# Mutating an antibody Fv against UPF0102 protein HN659_05780

The target is UPF0102 protein HN659_05780, from Gammaproteobacteria.

Target sequence: MTTQEAGRQAEARAENFLLKKGFSTVNRNYSWKTGEIDLIMEKKDLLVFVEVRLRQNSDYGSGADSVTYSKQTKIINTAKRYLQTSGHKWKSYRFDVVSIGKQIDWIPGAFTLD

Starting Fv, with heavy (H:) and light (L:) chains each numbered sequentially: VH: DVQLQESGPSLVKPSQTLSLTCSVTGDSVSRNYWSWIRKFPGNRLEYMGYVESNGNAYYNPSLKSRISITRDTSKNQYYLDLNSVTTEDTATYYCANLQDGYWGQGTLVTVSA VL: DIVLTQSPATLSVTPGNSVSLSCRASQSIRASLHWYQQKSHESPRLLIKYADESVSGIPSRFRGRGRGTRFRLSINSVETEDFGMYFCQQDSSILDTFGGGTKLEIK

In silico complex, binder last:
């Protein structure tokens, strides 16, 4: 299985996980000059920008599923572009991280604009 | 392995259109973001705009009524047209892909009667 | 527009010494700050991306730091080839902007 196939499978697993949590998919793999966003999901008036991470090792639980500050910056800049071009239909938004491994770790609100 | 090269006139008269070509090798102008930047006498850099993979362009608002950035995917080139130039448009013009840090060598364009 | 202010305008240094160049943004750009070197008659050369990310082929003596509105480029043990202009650039919004530059010259 190629790295690209593994990444696509991880995104599909994250998407299905969030669908079961009551979210709906708005966009996949949205990109702009500043970067890309793996999934954009919505629930009620909440729009969620999702970074999907694939863990290949067993989870000995370092807790270090954090997204670097530079990666957060890329995601935030790209999300701002999405909001600018998509019309403003949501009351709030959030940035989530979903780590895929033997189990799924979902971190709602993993980082903010500030 | 990606190379950009500017070409075009080095002297343009006021009120004319400045037209430059950027030839790209090692990547395709149908992908990514392709920019024009200029450096004025005195080392001030100004971002002029870009063209992206779908052919859409963004222009610096200070130039919006005068600037056009287009591409030709069959020649793997993209272009700058700057209308109604004045002596204040005298600068070294660069084509660039800023995301990966690739720049052409630059071409000095003098606007003079 | 996001204004980038570089200081000092000119920095004189003896080779072997270390220096730090400053770039300040008029509003938060988080980590969207990049550093370039430009020597006479050459194109800008990317040194650091996203405030502190290394670029392949750039000597490790170049290091960036900062976030938000305040950023620095450090050059440890300046070499004779390091003299020239240094620019910061931001891409946090659709309109990219550049700082006015710092000239690094031999003392």
């Amino acid at each position: 299985m190629t790295t690209q196939e593994a990444g696509r499978q991880a995104e599909a697993r994250a998407e299905n996980f969030l669908l079961k949590k009551g979210f709906s998919t708005v966009n996949r793999n949205y990109s702009w000059k500043t970067g890309e966003i793996d999934l954009i999901m919505e629930k009620k008036d909440l729009l969620v920008f999702v970074e999907v991470r694939l863990r290949q090792n067993s989870d000995y639980g370092s807790g270090a599923d954090s997204v670097t500050y530079s990666k957060q910056t890329k995601i935030i800049n790209t999300a701002k572009r999405y909001l600018q071009t998509s019309g403003h239909k949501w009351k709030s938004y959030r940035f989530d991280v979903v780590s895929i491994g033997k189990q799924i770790d979902w971190i709602p609100g993993a980082f903010t604009l500030d | 392995d990606v190379q950009l090269q500017e070409s075009g006139p080095s002297l343009v008269k006021p009120s004319q259109t400045l037209s430059l070509t950027c030839s790209v090798t090692g990547d395709s102008v149908s992908r990514n973001y392709w920019s024009w930047i200029r450096k004025f006498p005195g080392n001030r850099l100004e971002y002029m705009g870009y063209v992206e993979s779908n052919g859409n362009a963004y222009y610096n608002p200070s130039l919006k009524s005068r600037i056009s950035i287009t591409r030709d995917t069959s020649k793997n080139q993209y272009y700058l047209d700057l209308n109604s130039v004045t002596t204040e448009d005298t600068a070294t013009y660069y084509c660039a892909n800023l995301q990966d840090g690739y720049w052409g060598q630059g071409t000095l364009v003098t606007v003079s009667a | 527009d996001i204004v980038l202010t570089q200081s000092p305008a000119t920095l004189s240094v003896t080779p072997g010494n270390s220096v730090s160049l400053s770039c300040r943004a008029s509003q938060s750009i988080r980590a969207s700050l990049h550093w370039y070197q430009q020597k006479s008659h050459e194109s800008p050369r990317l040194l650091i991306k996203y405030a502190d990310e290394s670029v392949s082929g750039i000597p490790s003596r170049f290091r960036g730091r900062g976030r938000g509105t305040r950023f620095r480029l450090s050059i440890n043990s300046v070499e004779t080839e390091d003299f020239g202009m240094y620019f910061c650039q931001q891409d946090s919004s659709i309109l990219d902007t550049f700082g006015g530059g710092t000239k690094l010259e031999i003392k």

All structures and binding outcomes here are computed predictions, not measurements.

## L:Ala31 to Met and L:Tyr50 to Val

L:Ala31 in CDR-L1 rests against target Tyr69, Ser70 and Thr73, while L:Tyr50 in CDR-L2 covers target Ser70 and Lys74. What happens when one grows and the other shrinks?

Result: The variant ranks far worse than the start and cannot be placed reliably on the target. Crowding or lost aromatic contact could be responsible.

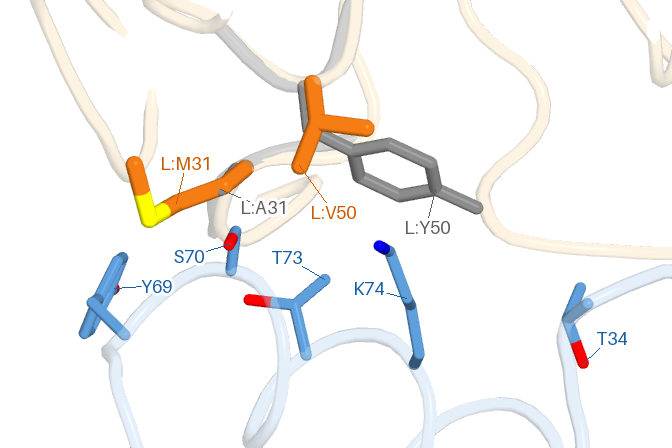
L:Ala31 to Met and L:Tyr50 to Val, overlaid on the earlier pose near target Tyr69, Ser70, Thr73 and Lys74, with old side chains gray, new ones orange and target residues blue. Throughout, dashed lines are the polar contacts of just the one model drawn; the text goes by what most predictions agree on, which may be fewer bonds.

## L:Ser92 to Val

L:Ser92 in CDR-L3 only grazes target Asn77. Does a branched, nonpolar side chain suit this spot?

Result: Predicted affinity falls sharply. Valine still grazes Asn77, but H:Tyr50 loses target Lys33 and L:Ile94 loses target Trp32. Despite a new salt bridge from H:Glu52 to target Arg81, the loop may sit less well.

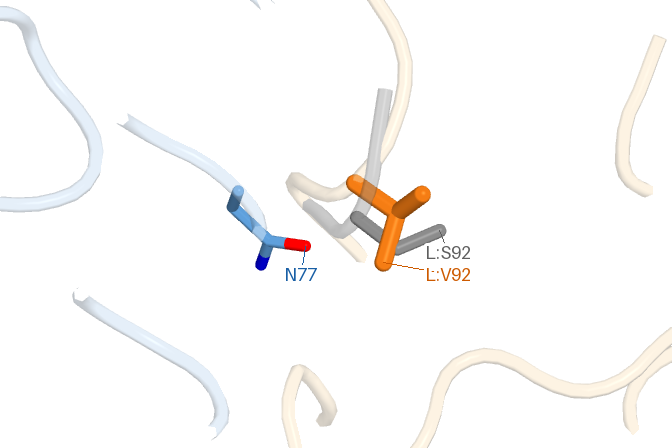
L:Ser92 to Val beside target Asn77.

## L:Arg30 to Met

L:Arg30 in CDR-L1 lies against target Tyr69, Thr73 and Ile76, and hydrogen-bonds to target Gln72, Thr73 and the Leu113 backbone. How does methionine compare?

Result: It ranks better, giving a new best design so far. The hydrogen bonds disappear, but the packing stays, and the L:Ser93 backbone now bonds to target Lys33. This largely nonpolar patch probably prefers a flexible, uncharged chain.

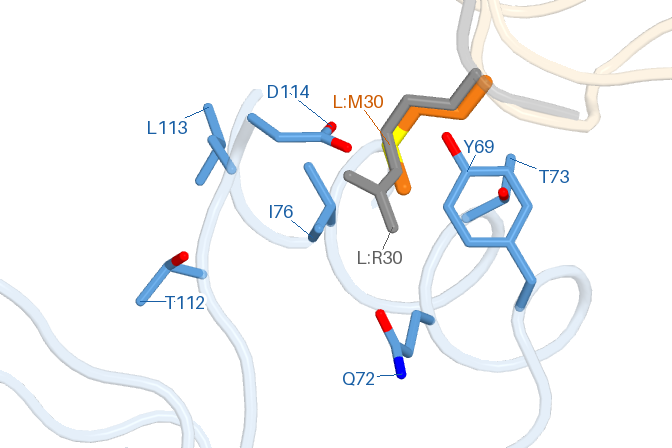
L:Arg30 to Met among target Tyr69, Gln72, Thr73, Ile76 and Leu113.

## H:Tyr33 to Ile and L:Ser93 to Asp

H:Tyr33 in CDR-H1 contacts target Trp32 and Lys33, hydrogen-bonding to the latter's backbone. L:Ser93 in CDR-L3 bonds to that lysine through its own backbone. Can isoleucine and aspartate take over?

Result: The pair ranks lower. H:Ile33 keeps only the Lys33 packing, both hydrogen bonds go, and H:Tyr50 also loses Lys33. New contacts elsewhere apparently fail to compensate, and either mutation could be at fault.

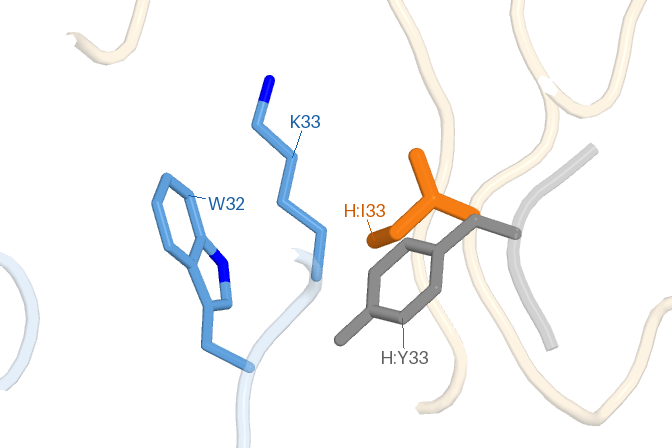
H:Tyr33 to Ile beside target Trp32 and Lys33.

## L:Met30 to Tyr and L:Ala31 to Tyr

Both residues touch target Tyr69 and Thr73 along a helix. What do two aromatic rings do here?

Result: They are predicted to be severely damaging, and no dependable pose emerges. Together the rings may be too bulky for CDR-L1 to approach the helix.

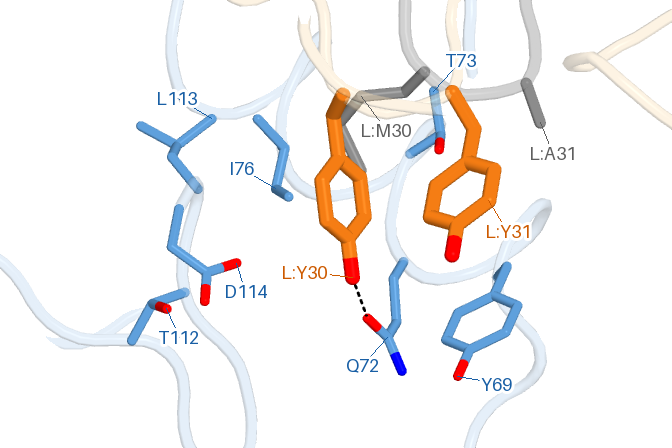
L:Met30 to Tyr and L:Ala31 to Tyr near target Tyr69, Gln72, Thr73 and Ile76.

## H:Asn32 to Gly and H:Tyr58 to Glu

Neither H:Asn32 in CDR-H1 nor H:Tyr58 in CDR-H2 touches the target consistently. Can changing them matter?

Result: Predicted affinity rises, and both mutations join the best design so far. H:Glu58 forms a salt bridge with target Arg81, while H:Gly32 makes no lasting contact. H:Tyr50 gains a hydrogen bond to target Trp32 as H:Tyr33 loses its bond to target Lys33. The charge pair is a plausible cause, though its effect is not isolated.

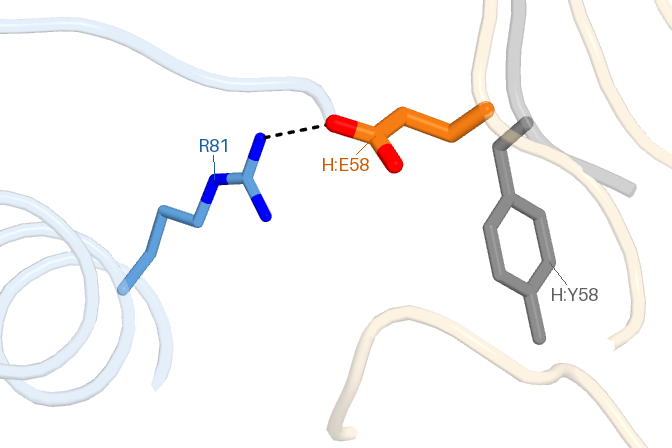
H:Tyr58 to Glu beside target Arg81.

## H:Gln99 to Glu and L:Asp96 to Asn

H:Gln99 in CDR-H3 skims target Lys33, which forms a salt bridge with L:Asp96 in CDR-L3. Can the negative charge move between chains?

Result: This variant ranks far lower. H:Glu99 does pair with Lys33, but L:Asn96 hardly reaches it, and the L:Ser93 backbone bond is lost. The position of the acid seems to matter, whether through removing the old one or adding the new.

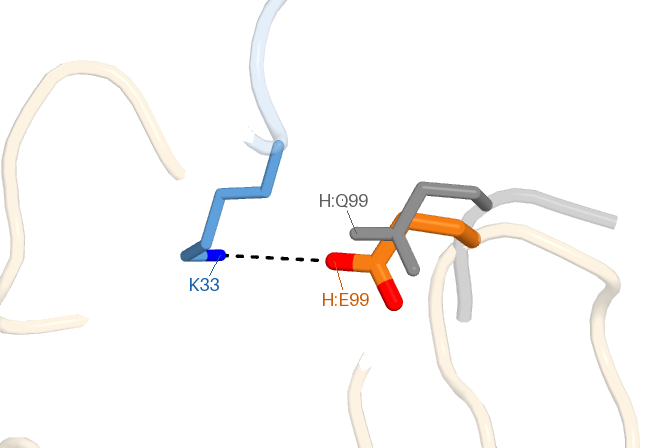
H:Gln99 to Glu beside target Lys33.

## H:Tyr50 to Gln

H:Tyr50 in CDR-H2 hydrogen-bonds to target Trp32 and leans on target Lys33. Is a polar amide enough?

Result: The mutation is predicted to be damaging. Glutamine touches and hydrogen-bonds to Lys33, but the Trp32 bond goes, as do the contacts of L:Ser93 with Lys33 and L:Ile94 with Trp32. The ring probably helps organize this region.

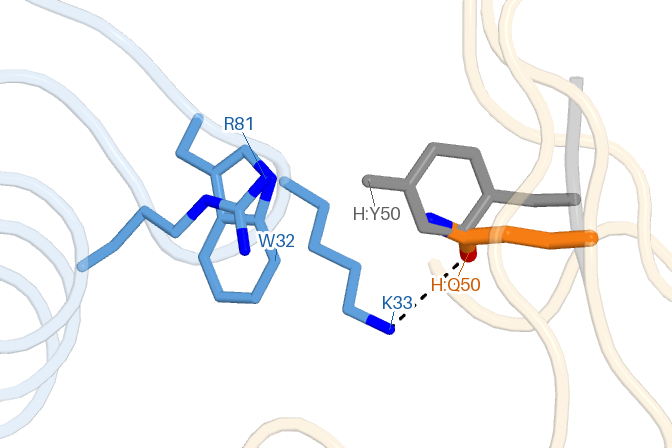
H:Tyr50 to Gln near target Trp32, Lys33 and Arg81.

## L:Ala31 to Leu

L:Ala31 touches target Tyr69, Ser70 and Thr73, and its backbone hydrogen-bonds to Thr73. How does leucine fare as a single mutation?

Result: It ranks far worse. Leucine keeps those contacts, but L:Tyr50 comes away from Ser70. Extra bulk may disturb the close fit against the helix.

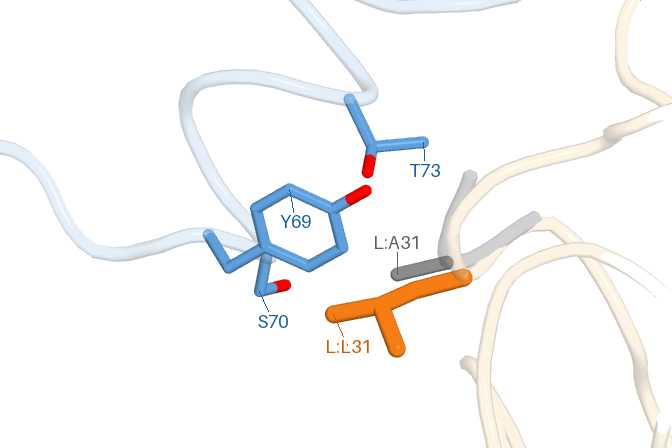
L:Ala31 to Leu against target Tyr69, Ser70 and Thr73.

## L:Ile94 to Ala

L:Ile94 in CDR-L3 sits against target Trp32. What follows from trimming it to a methyl group?

Result: The mutation is predicted to be advantageous and enters the best design so far. Alanine still touches Trp32, and no new contact explains the gain. A smaller side chain may simply fit the ring more comfortably.

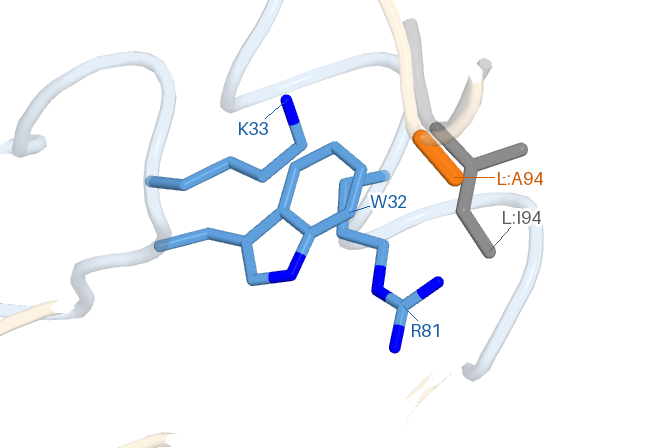
L:Ile94 to Ala near target Trp32, Lys33 and Arg81.

## H:Ser53 to Leu

H:Ser53 in CDR-H2 has no regular partner on the target. Would leucine find one?

Result: The change is predicted to be tolerated, with no gain, so serine stays. Leucine also finds no partner, and a new contact between L:Met30 and target Gln72 makes no evident difference.

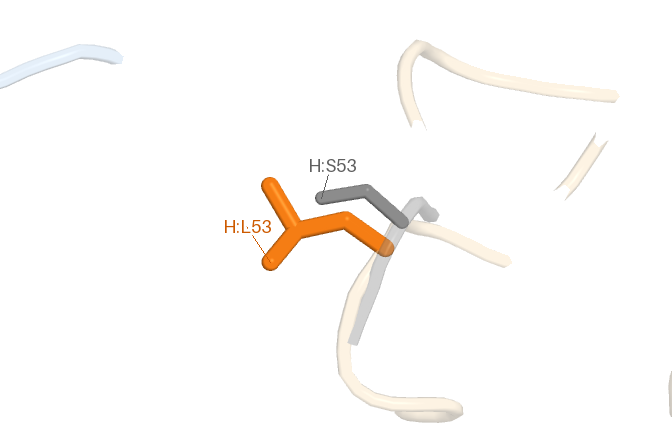
H:Ser53 to Leu, with no target residue close enough to draw.

## L:Asp91 to Thr and L:Ala94 to Trp

In CDR-L3, L:Asp91 brushes target Lys33 and Thr34, and L:Ala94 meets target Trp32. What comes of removing the charge and adding a large ring?

Result: Predicted affinity falls. L:Trp94 contacts Trp32 and L:Thr91 brushes target Thr34 and Asn77, but L:Ser93 loses its bond to Lys33. Crowding at L:94 would fit the earlier gain with alanine, though threonine may contribute.

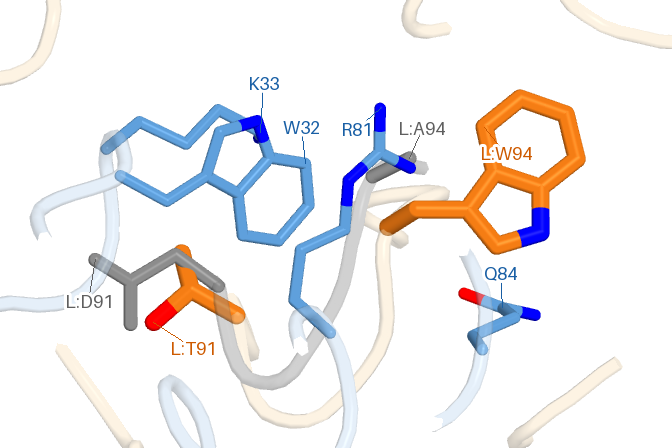
L:Asp91 to Thr and L:Ala94 to Trp near target Trp32, Lys33, Arg81 and Gln84.

## L:Ser54 to Leu

L:Ser54 in CDR-L2 makes no sustained target contact. Does a hydrophobic replacement change anything?

Result: The ranking is about the same, and serine is kept. Leucine likewise stays clear of the target, which probably explains the indifference.

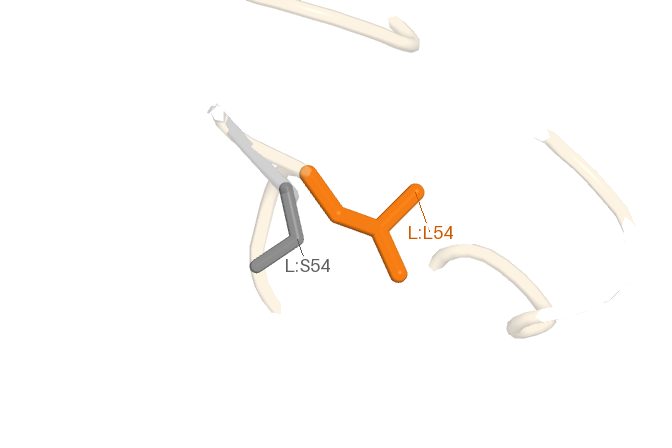
L:Ser54 to Leu, with no target residue near enough to show.

## H:Gln99 to Lys and L:Asp91 to Asn

Both residues lie at the fringe of target Lys33. How does a more positive charge play out here?

Result: The pair is predicted to be tolerated but brings no advance and is not kept. H:Lys99 has no stable contact, and L:Asn91 only skims target Thr34 and Asn77. The acid at L:91 appears dispensable, at least in this combination.

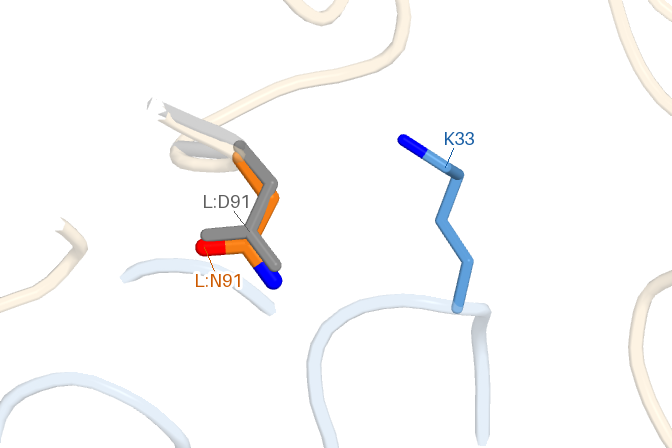
L:Asp91 to Asn near target Lys33.

## L:Ala31 to Leu, with L:Ala94 in place

L:Ala31 now touches target Tyr69 and Thr73, retaining its backbone bond. Does leucine behave differently in this background?

Result: It ranks lower than the best design so far. Leucine adds contact with target Ser70, but L:Met30 loses target Tyr69. Again, the larger residue seems to displace a neighbor.

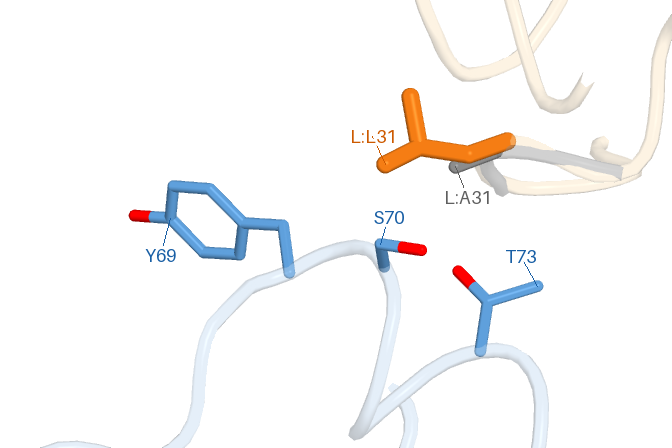
L:Ala31 to Leu beside target Tyr69, Ser70 and Thr73.

## H:Gln99 to Glu and L:Ala94 to Gly

H:Gln99 grazes target Lys33, and L:Ala94 touches target Trp32. What if an acid is added, with L:Asp96 still present, and the methyl is removed?

Result: Predicted affinity falls steeply. L:Gly94 leaves Trp32, H:Glu99 forms no salt bridge, and H:Tyr50 and L:Ser93 lose their hold on Trp32 and Lys33. Glycine may loosen the loop, but H:Glu99 has now appeared in two much poorer variants and could share the blame.

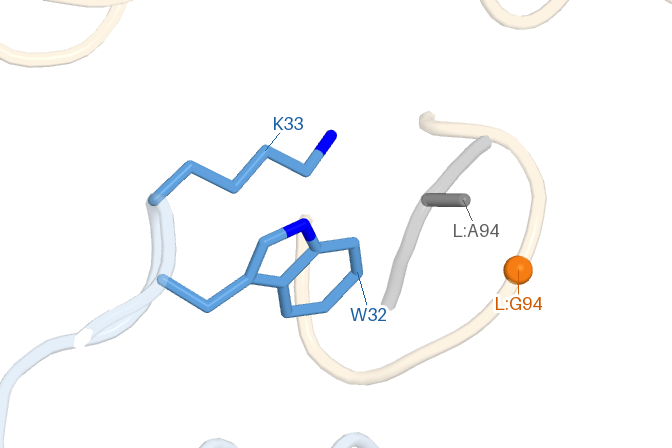
L:Ala94 to Gly near target Trp32 and Lys33.

## L:Ser93 to Asn and L:Leu95 to Val

In CDR-L3, the L:Ser93 backbone bonds to target Lys33, while L:Leu95 has no persistent contact. How do these modest changes fare?

Result: The variant ranks about level and is not carried forward. L:Val95 stays off the target, and L:Asn93 preserves the bond, plausibly because it comes from the main chain.

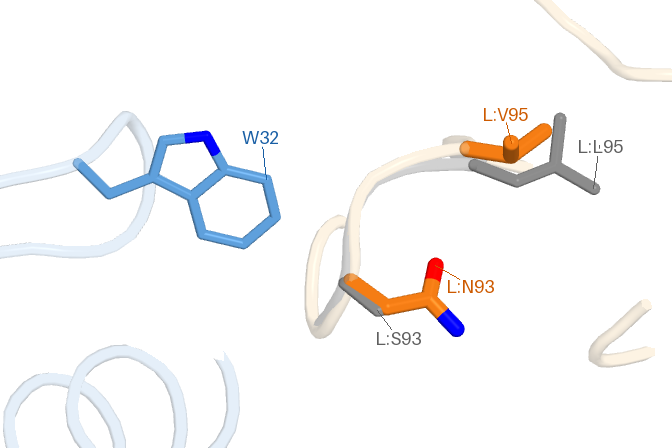
L:Ser93 to Asn and L:Leu95 to Val near target Trp32.

## The final design and what the target wants

The best design overall combines L:Arg30 to Met, H:Asn32 to Gly, H:Tyr58 to Glu and L:Ile94 to Ala. It ranks far better than the start, with a confidently predicted interface.

Final sequence: VH: DVQLQESGPSLVKPSQTLSLTCSVTGDSVSRGYWSWIRKFPGNRLEYMGYVESNGNAEYNPSLKSRISITRDTSKNQYYLDLNSVTTEDTATYYCANLQDGYWGQGTLVTVSA VL: DIVLTQSPATLSVTPGNSVSLSCRASQSIMASLHWYQQKSHESPRLLIKYADESVSGIPSRFRGRGRGTRFRLSINSVETEDFGMYFCQQDSSALDTFGGGTKLEIK

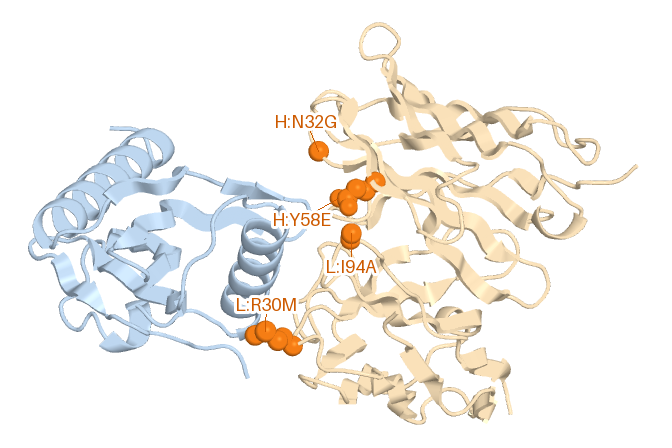
The final complex, with the target pale blue, the binder pale orange and side chains that differ from the start as orange spheres.

Along the target's helical face, the predictions favor flexible, nonpolar methionine at L:30 against Tyr69, Thr73 and Ile76, with small alanine at L:31. L:Tyr50 covers target Ser70 and Lys74. L:Ser32, L:Glu53 and L:Arg67 contact target Asn77, Ser70 and Tyr69 respectively, though none was varied.

Around target Trp32 and Lys33, they favor tyrosines at H:33 and H:50, alanine at L:94 and a backbone hydrogen bond from L:93. Acids at L:96 and H:58 pair with target Lys33 and Arg81.

The predictions argue against bulk at L:31, valine at L:92 and glutamine at H:50. Less certainly, since these came in pairs, they disfavor tryptophan or glycine at L:94, glutamate at H:99 and loss of the L:96 acid. Leucine at H:53 or L:54, away from the target, offers no predicted gain.